The target was subunit F of the V-type ATP synthase from Thermoprotei, a rotary enzyme: MCELSIAAIGSSRLVESFSIIGARTVIVDDPKSEEGLAKVMEAIANYKTVIIEEEIYSNVKEKLESVLSGMRYPPLIVVVPDLKNRGTSRLKDLHELLSVAVGVRLKWPR
The starting binder was a 73-residue minibinder of three helices: SPIARIRRRLEKALKRARSKEAVLRVLRRFFPEVFAELRRQRRKNGRLTREEQEEASDLLVFMAEVPLAVYRQ

The two are predicted to dock like this:
């Protein structure tokens, strides 16, 4: 019973990170393409949770909402920002949070 | 809020983790809690409110960045 039924849709490293919990990663290189739309529609039909990057969501939103309204058991949709342009200020704060808990043998990037 | 409480518990658990493997176990424990809470919130109104969506997004991004910090560099 360990299947979470999650698809993570995007083009950034954030999408790949969700694979650690068993999510199916769905890569969409062109958020405006017909291929991207088809991939989104396939994911909402096959997964209980769909995490989708903001740029892709914005391009499919109206069609997506229309399809979801007709579904008996629509998936949970969560929209997340694209990390492509992230500097990493949040990563610096995260390193501080983890530095006490992670032993000295584990070297963090500087 | 319920998501904020999950986040505080997550951060506390991360502070106690003593290895990369322990960090991943914490994440695998908390992701299901986040999704369960979001489904509960959706049941109230048939959808997540804008505020609920933004709070969920912030937490999920935070959680996804942890593996990037631990394994990327």
């Amino acid at each position: 019973m360990c299947e979470l039924s999650i698809a993570a849709i995007g083009s950034s490293r954030l999408v790949e990170s969700f694979s650690i919990i068993g999510a199916r990663t769905v890569i969409v290189d062109d958020p405006k393409s017909e291929e991207g739309l088809a991939k989104v529609m396939e994911a909402i039909a096959n997964y209980k949770t769909v995490i989708i990057e903001e740029e892709i969501y914005s391009n499919v939103k109206e069609k997506l909402e229309s399809v979801l309204s007709g579904m008996r058991y629509p998936p949970l949709i969560v929209v997340v920002p694209d990390l492509k342009n992230r500097g990493t200020s949040r990563l610096k704060d995260l390193h501080e949070l983890l530095s006490v808990a992670v032993g000295v043998r584990l070297k963090w990037p500087r | 809020s319920p998501i904020a409480r999950i986040r505080r518990r997550l951060e506390k658990a991360l502070k106690r983790a003593r290895s990369k493997e322990a960090v991943l176990r914490v994440l695998r424990r908390f992701f299901p809690e986040v999704f369960a809470e979001l489904r509960r919130q959706r049941r109230k109104n048939g959808r997540l409110t804008r505020e609920e969506q933004e709070e969920a997004s912030d937490l999920l991004v935070f959680m996804a960045e942890v593996p990037l910090a631990v394994y990327r560099q």

The site on the target combined two helical stretches (R13 to I21 and D93 to V102), strand residues I6, T49, I51 and L76 to V80, and loops carrying R86, R90 and R110. It was therefore largely greasy, with exposed backbone and several positive charges at its margins. Helix 1 of the binder lay near target L97, helix 2 ran over I20, I21, T49 and L76, and helix 3 crossed V78 to P81 and reached L94. Every structure and every outcome below was computed; nothing was measured in the laboratory.

Candidate 1 carried L27I/L38F/R42M, all on helix 2. L27 had packed against target I20 and L38 against target L76, while R42 covered L76 and hydrogen-bonded to the backbone of target P74 and P75. The trio was predicted to bind much worse, so the starting design remained the current lead. F38 and M42 still touched L76, but I27 only grazed I21 and the bonds to P74 and P75 were gone. Methionine cannot replace arginine's hydrogen bonds, which may explain part of the loss; the three effects were not separated.

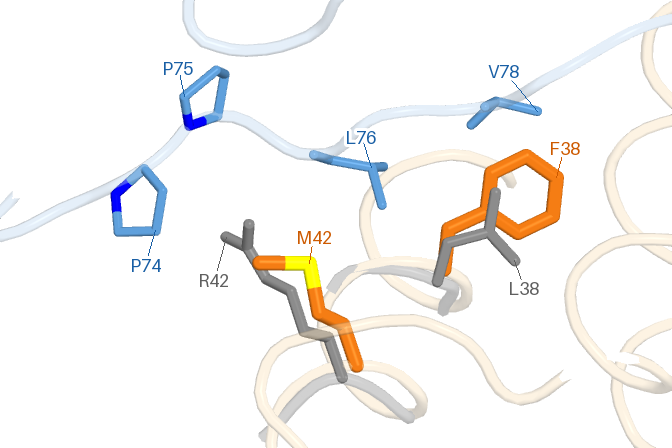
Close-up of L38F and R42M near target P74, P75, L76 and V78, with old side chains gray, new ones orange and target residues blue. The close-ups each come from a single predicted structure, whose polar contacts are dashed; the description keeps to bonds found in a majority of the models.

Candidate 2 was L38F alone, again replacing the leucine that rested on target L76. Predicted binding was reduced, and the substitution was dropped. F38 kept L76, and L60 gained contacts with target F18, I51 and V80, but L27 lost I20 and R39 lost both T49 and L76. The larger ring probably disturbed its neighbors on helix 2.

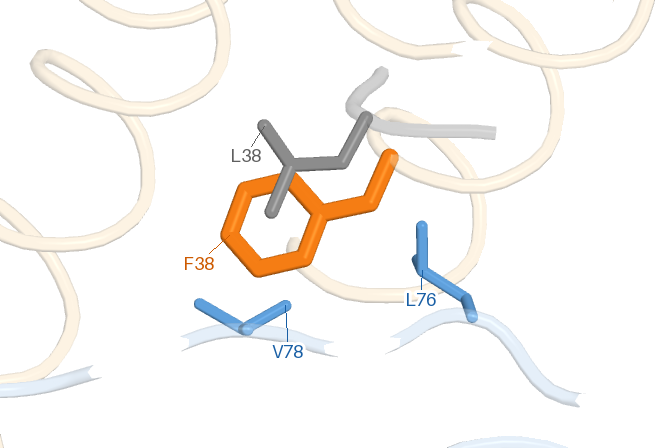
Close-up of L38F with target L76 and V78.

Candidate 3 was R18S, in the loop between helices 1 and 2, where R18 only skirted target A101 and V102. The substitution was predicted to be neutral, and the current lead stood. S18 sat just as lightly beside the same two residues, so the arginine had probably contributed little there.

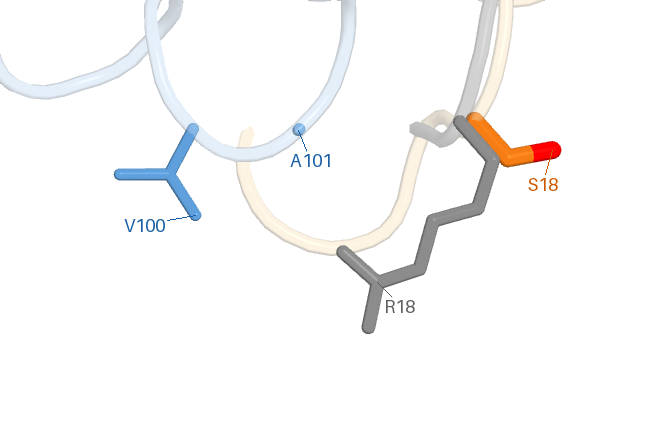
Close-up of R18S with target V100 and A101.

Candidate 4 combined R42L/S57F/A64V. R42 held the backbone of target P74 and P75; S57, on helix 3, hydrogen-bonded to the backbone of target V79; A64 nestled against target L14 and F18, its own backbone bonded to S17. The combination was predicted to be strongly deleterious and was not kept. The model could not place this variant reliably, so it offered no new contacts to interpret. Leucine and phenylalanine both lack the polar groups they replaced, a plausible but unseparated cause.

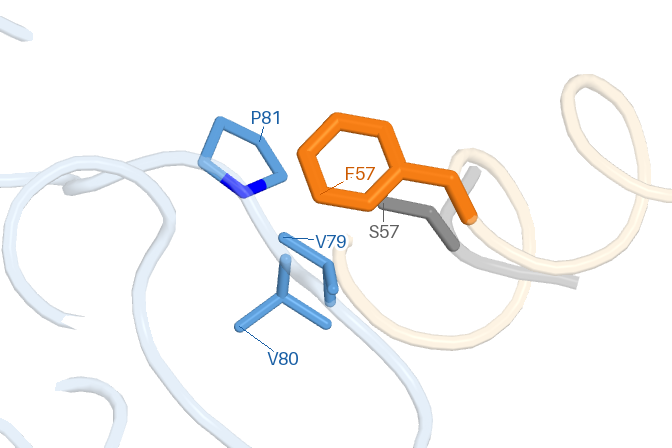
Close-up of S57F, with the variant laid onto the earlier design's pose, near target V79, V80 and P81.

Candidate 5 carried K15R/R50P/F62D. K15 lay on target L97, R50 had no steady contact with the target, and F62 packed on target L94. Together they were predicted to be beneficial, and all three substitutions entered the current lead. R15 now covered both L94 and L97. D62 formed salt bridges with target R86 and R110 and hydrogen bonds to S89 and the backbone of R90. An acid facing these arginines is a sensible charge match, although the gain cannot be assigned to any one of the three.

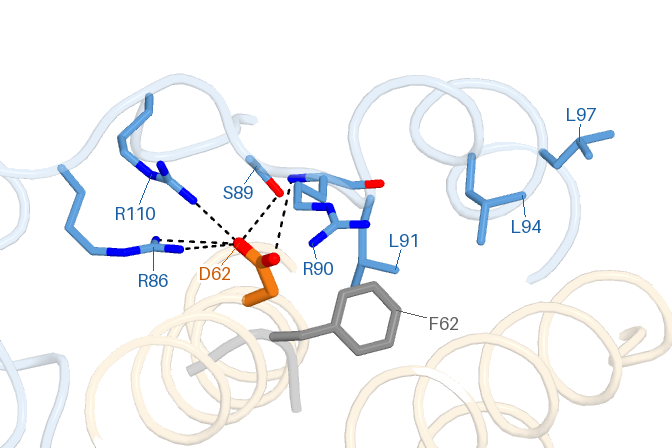
Close-up of F62D with target R86, S89, R90, L91, L94, L97 and R110.

Candidate 6 was R39K. On helix 2, R39 hydrogen-bonded to target T49 and to the backbone of target K48 while lying over L76. The lysine version was predicted to bind more weakly, and R39 stayed. K39 kept only the L76 contact. Since the positive charge was preserved, the missing hydrogen bonds are the likelier reason.

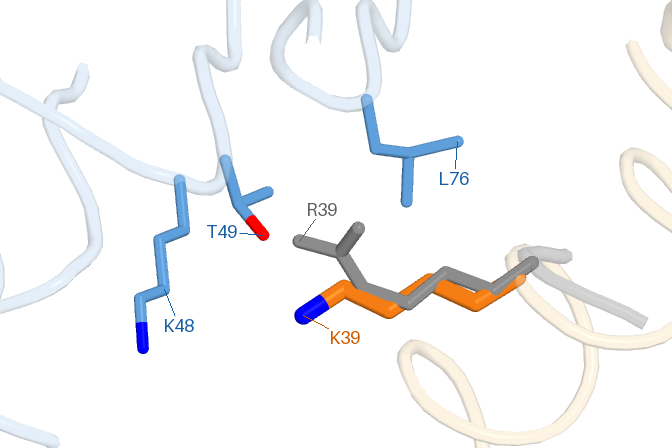
Close-up of R39K with target K48, T49 and L76.

Candidate 7 joined R15Q/V61Y/V70L. R15 covered target L94 and L97, V61 touched L14, V80, P81 and R86, and V70 packed on L106. Predicted binding was essentially unchanged, and none of the three was adopted. Q15 held both leucines, Y61 exchanged V80 for L83, and L70 added V102. D62 lost its links to S89 and R110, so gains and losses may have balanced.

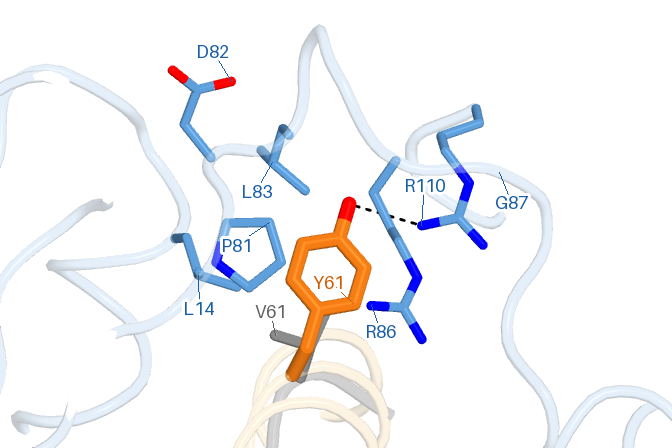
Close-up of V61Y with target L14, P81, D82, L83, R86, G87 and R110.

Candidate 8 was V61W, at the same helix 3 position beside target L14, V80, P81 and R86. It was predicted to bind worse than the current lead, which kept V61. W61 reached L83, as tyrosine had, but D58 lost its salt bridge with target R86, D62 lost the one with R110, and A64 came away from L14. Tryptophan's bulk probably disturbed these surroundings.

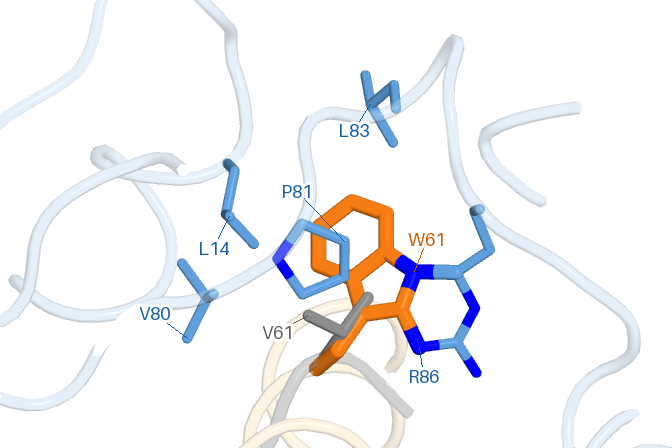
Close-up of V61W with target L14, V80, P81, L83 and R86.

Candidate 9 carried A17M/S19N/F35Y. A17 sat loosely near target A101, S19 shared a backbone-to-backbone hydrogen bond with A101, and F35 filled a greasy pocket made by target I6, I21, T49, I51 and L76. A large predicted loss followed, and the lead was unchanged. No dependable pose emerged, so the cause is unresolved. Tyrosine would bring a polar hydroxyl to a mostly greasy pocket, which may have hurt.

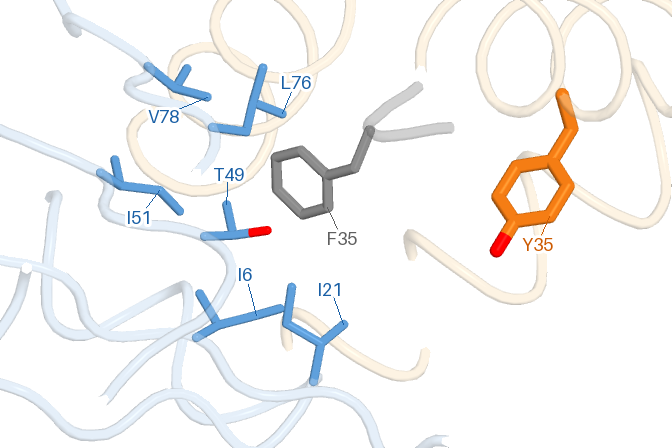
Close-up of F35Y, with the variant laid onto the earlier design's pose, near target I6, I21, T49, I51, L76 and V78.

Candidate 10 returned to L38F, now alongside R15, P50 and D62. L38 still rested on target L76. This time the substitution was predicted to be strongly deleterious, and L38 was retained. F38 again touched L76, and Q53 and S57 even gained contacts with V79 and V80. The contacts do not account for so large a drop; a poor fit for the wider ring is only a possibility.

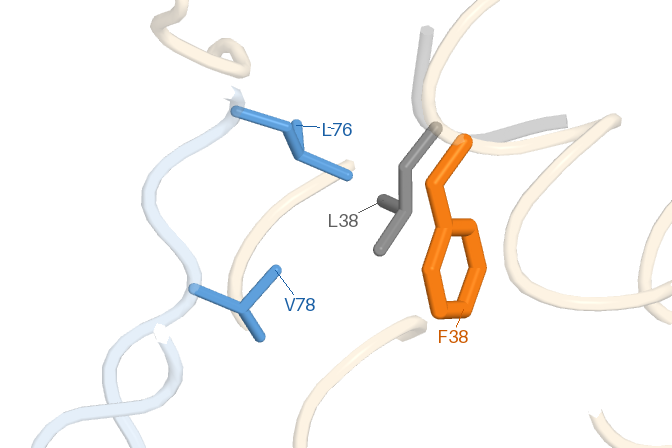
Close-up of L38F in the later lead, with target L76 and V78.

Candidate 11 was L14A. L14, on helix 1, packed between target L94 and L98. Its removal was predicted to weaken binding greatly, so the leucine remained. A14 came near only A101, and E11 moved from L91 and L94 to L97. The short side chain probably left greasy surface uncovered and let helix 1 settle differently.

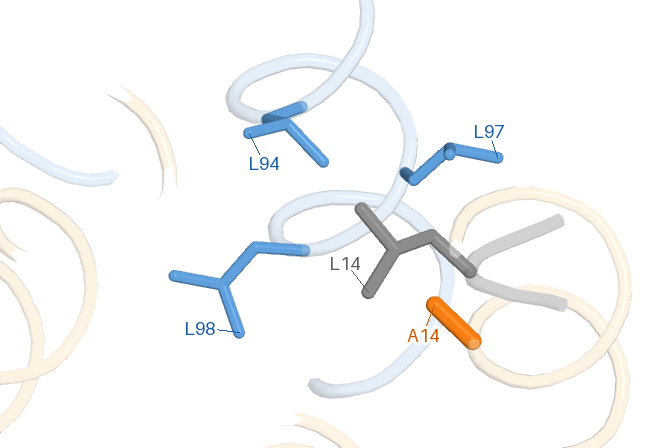
Close-up of L14A with target L94, L97 and L98.

Candidate 12 was R15Y, replacing the arginine that lay along target L94 and L97. It was predicted to bind far more weakly and was set aside. Y15 kept L97 but lost L94; L14 also left L94, and the S19 bond to A101 disappeared. The rigid ring probably suited this strip less well than a long, flexible chain.

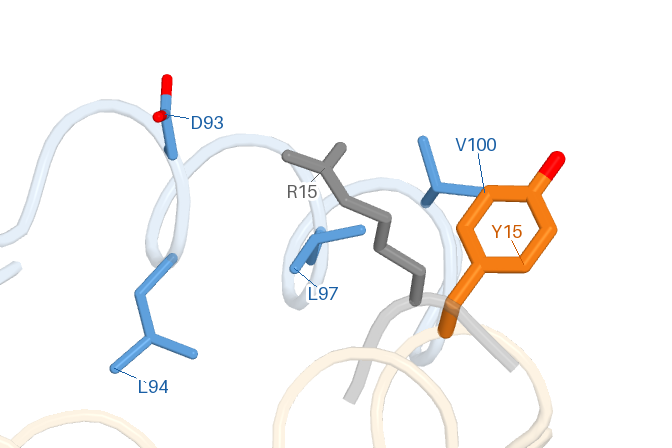
Close-up of R15Y with target D93, L94, L97 and V100.

Candidate 13 was Q73F, at the binder's C-terminus, where Q73 had touched target V104. Predicted binding was improved, and F73 joined the current lead. The tail now lay on target E16 and S17, the backbone of F73 hydrogen-bonded to R13, and L68 gained S17. An aromatic side chain probably anchored the tail better than glutamine had.

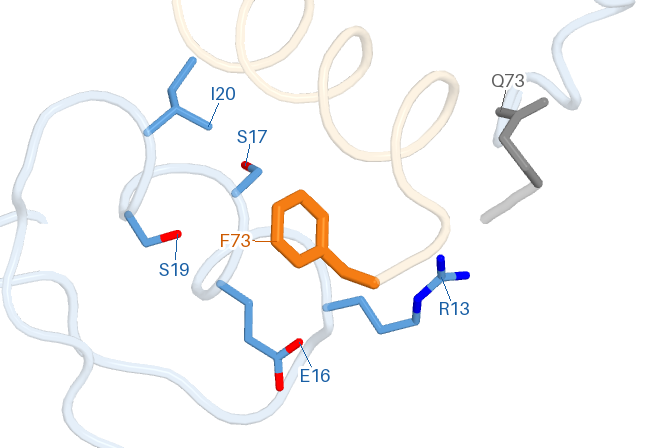
Close-up of Q73F, with the old binder laid onto the new pose, near target R13, E16, S17, S19 and I20.

Candidate 14 combined R15Y/A64M/F73M. In the updated lead, R15 also formed a salt bridge with target D93; A64 fitted against L14 and F18 with its backbone bonded to S17; F73 lay on E16 and S17. The set was predicted to be much worse, and the lead held. The whole pose shifted: Y15 kept only L97, M64 only F18, and M73 moved to L106. R15Y had already been harmful alone, so the shares of the two methionines remain unknown.

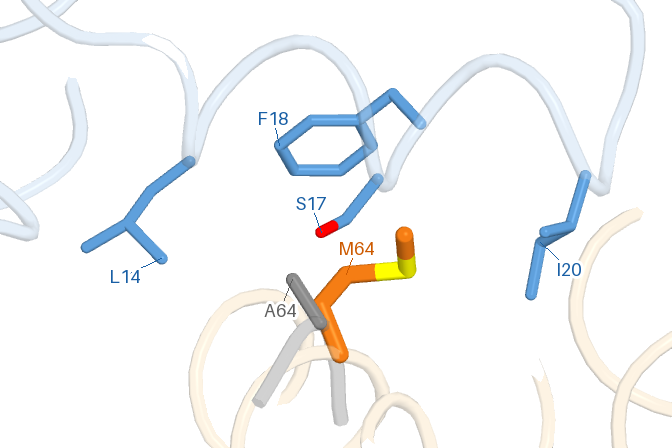
Close-up of A64M with target L14, S17, F18 and I20.

Candidate 15 was R15L, which removed the charge facing target D93 from a side chain that also covered L94 and L97. A large loss was predicted, and R15 was kept. L15 touched only L97. Leucine is shorter and uncharged, so losing both the salt bridge and the L94 contact probably mattered.

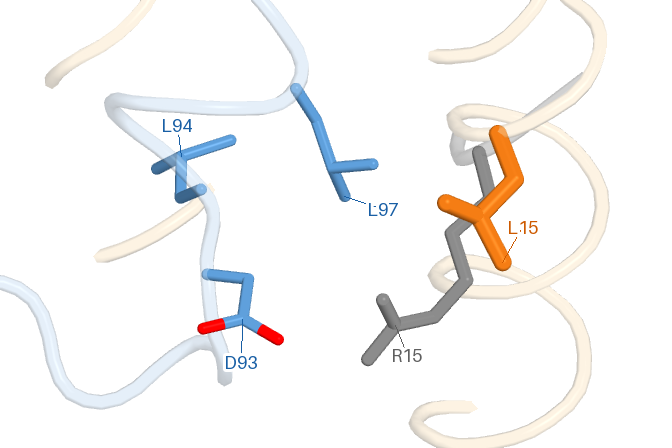
Close-up of R15L with target D93, L94 and L97.

Candidate 16 carried L10F/R39H/A69E. L10 had no steady contact with the target, R39 bonded to T49 and the backbone of K48, and A69 packed on target L106 and W108. The combination was predicted to bind worse and was not adopted. H39 kept T49 but lost the K48 bond, while E69 left L106 and W108 for L98. A charged glutamate is a doubtful partner for those greasy residues, though its own effect was not isolated.

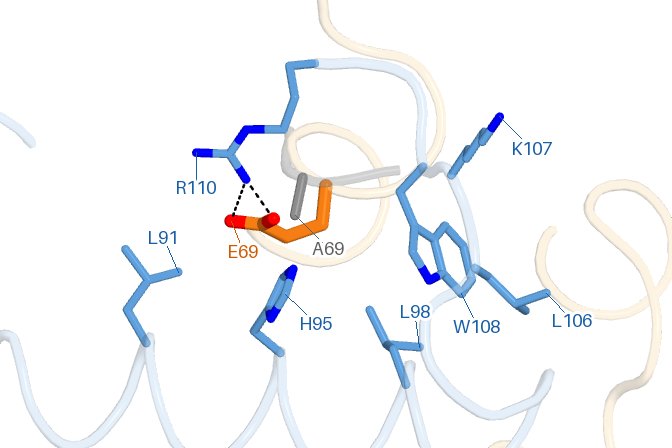
Close-up of A69E with target L91, H95, L98, L106, K107, W108 and R110.

Candidate 17 was F35L, in the pocket lined by target I6, I21, T49, I51 and L76. The substitution was predicted to be deleterious, leaving F35 in place. L35 held I6 and T49 but no longer reached I21, I51 or L76. The smaller side chain probably filled the pocket less completely.

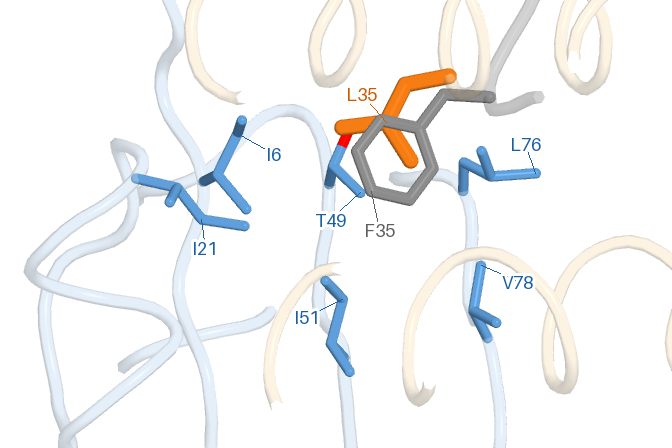
Close-up of F35L with target I6, I21, T49, I51, L76 and V78.

The overall best was thus the lead from candidate 13, carrying K15R/R50P/F62D/Q73F and predicted to bind far better than the starting design: SPIARIRRRLEKALRRARSKEAVLRVLRRFFPEVFAELRRQRRKNGRLTPEEQEEASDLLVDMAEVPLAVYRF

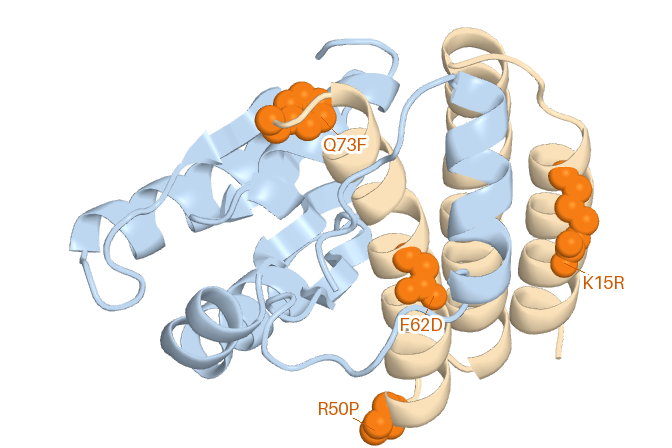
The whole final complex, with the target pale blue, the binder pale orange and the side chains that differ from the start shown as orange spheres.

For this target, the predictions favor a greasy core held in place by polar and charged contacts at its edges. Position 35 wants a phenylalanine in the pocket around target I6, I51 and L76: leucine was too small, and tyrosine failed only in company. Position 38 wants leucine, since phenylalanine was worse in both leads, and position 14 wants a side chain large enough to cover L94 and L98.

Position 15 favors a long, flexible chain along L94 and L97, with arginine also able to meet D93. Glutamine was tolerated within a neutral trio, whereas tyrosine and leucine were each harmful alone. Position 39 wants arginine for its bonds at K48 and T49; lysine was not enough. Arginine at 42 appears useful for the backbone of P74 and P75, but its replacements were tested only in combinations.

Near R86 and R110, an acid at position 62 looks favorable, although it arrived with two other substitutions. Phenylalanine at 73 improved on glutamine by itself. Beside target L14, position 61 is best kept modest: tryptophan was worse, while tyrosine passed only in the neutral trio. Small residues at 64 and 69 seem prudent, with less certainty, because larger ones there were never tried alone. Position 18, at the rim, appears free to vary. Above all, the predictions advise against trading hydrogen-bonding side chains for greasy ones, or crowding the tightly packed helices with extra bulk.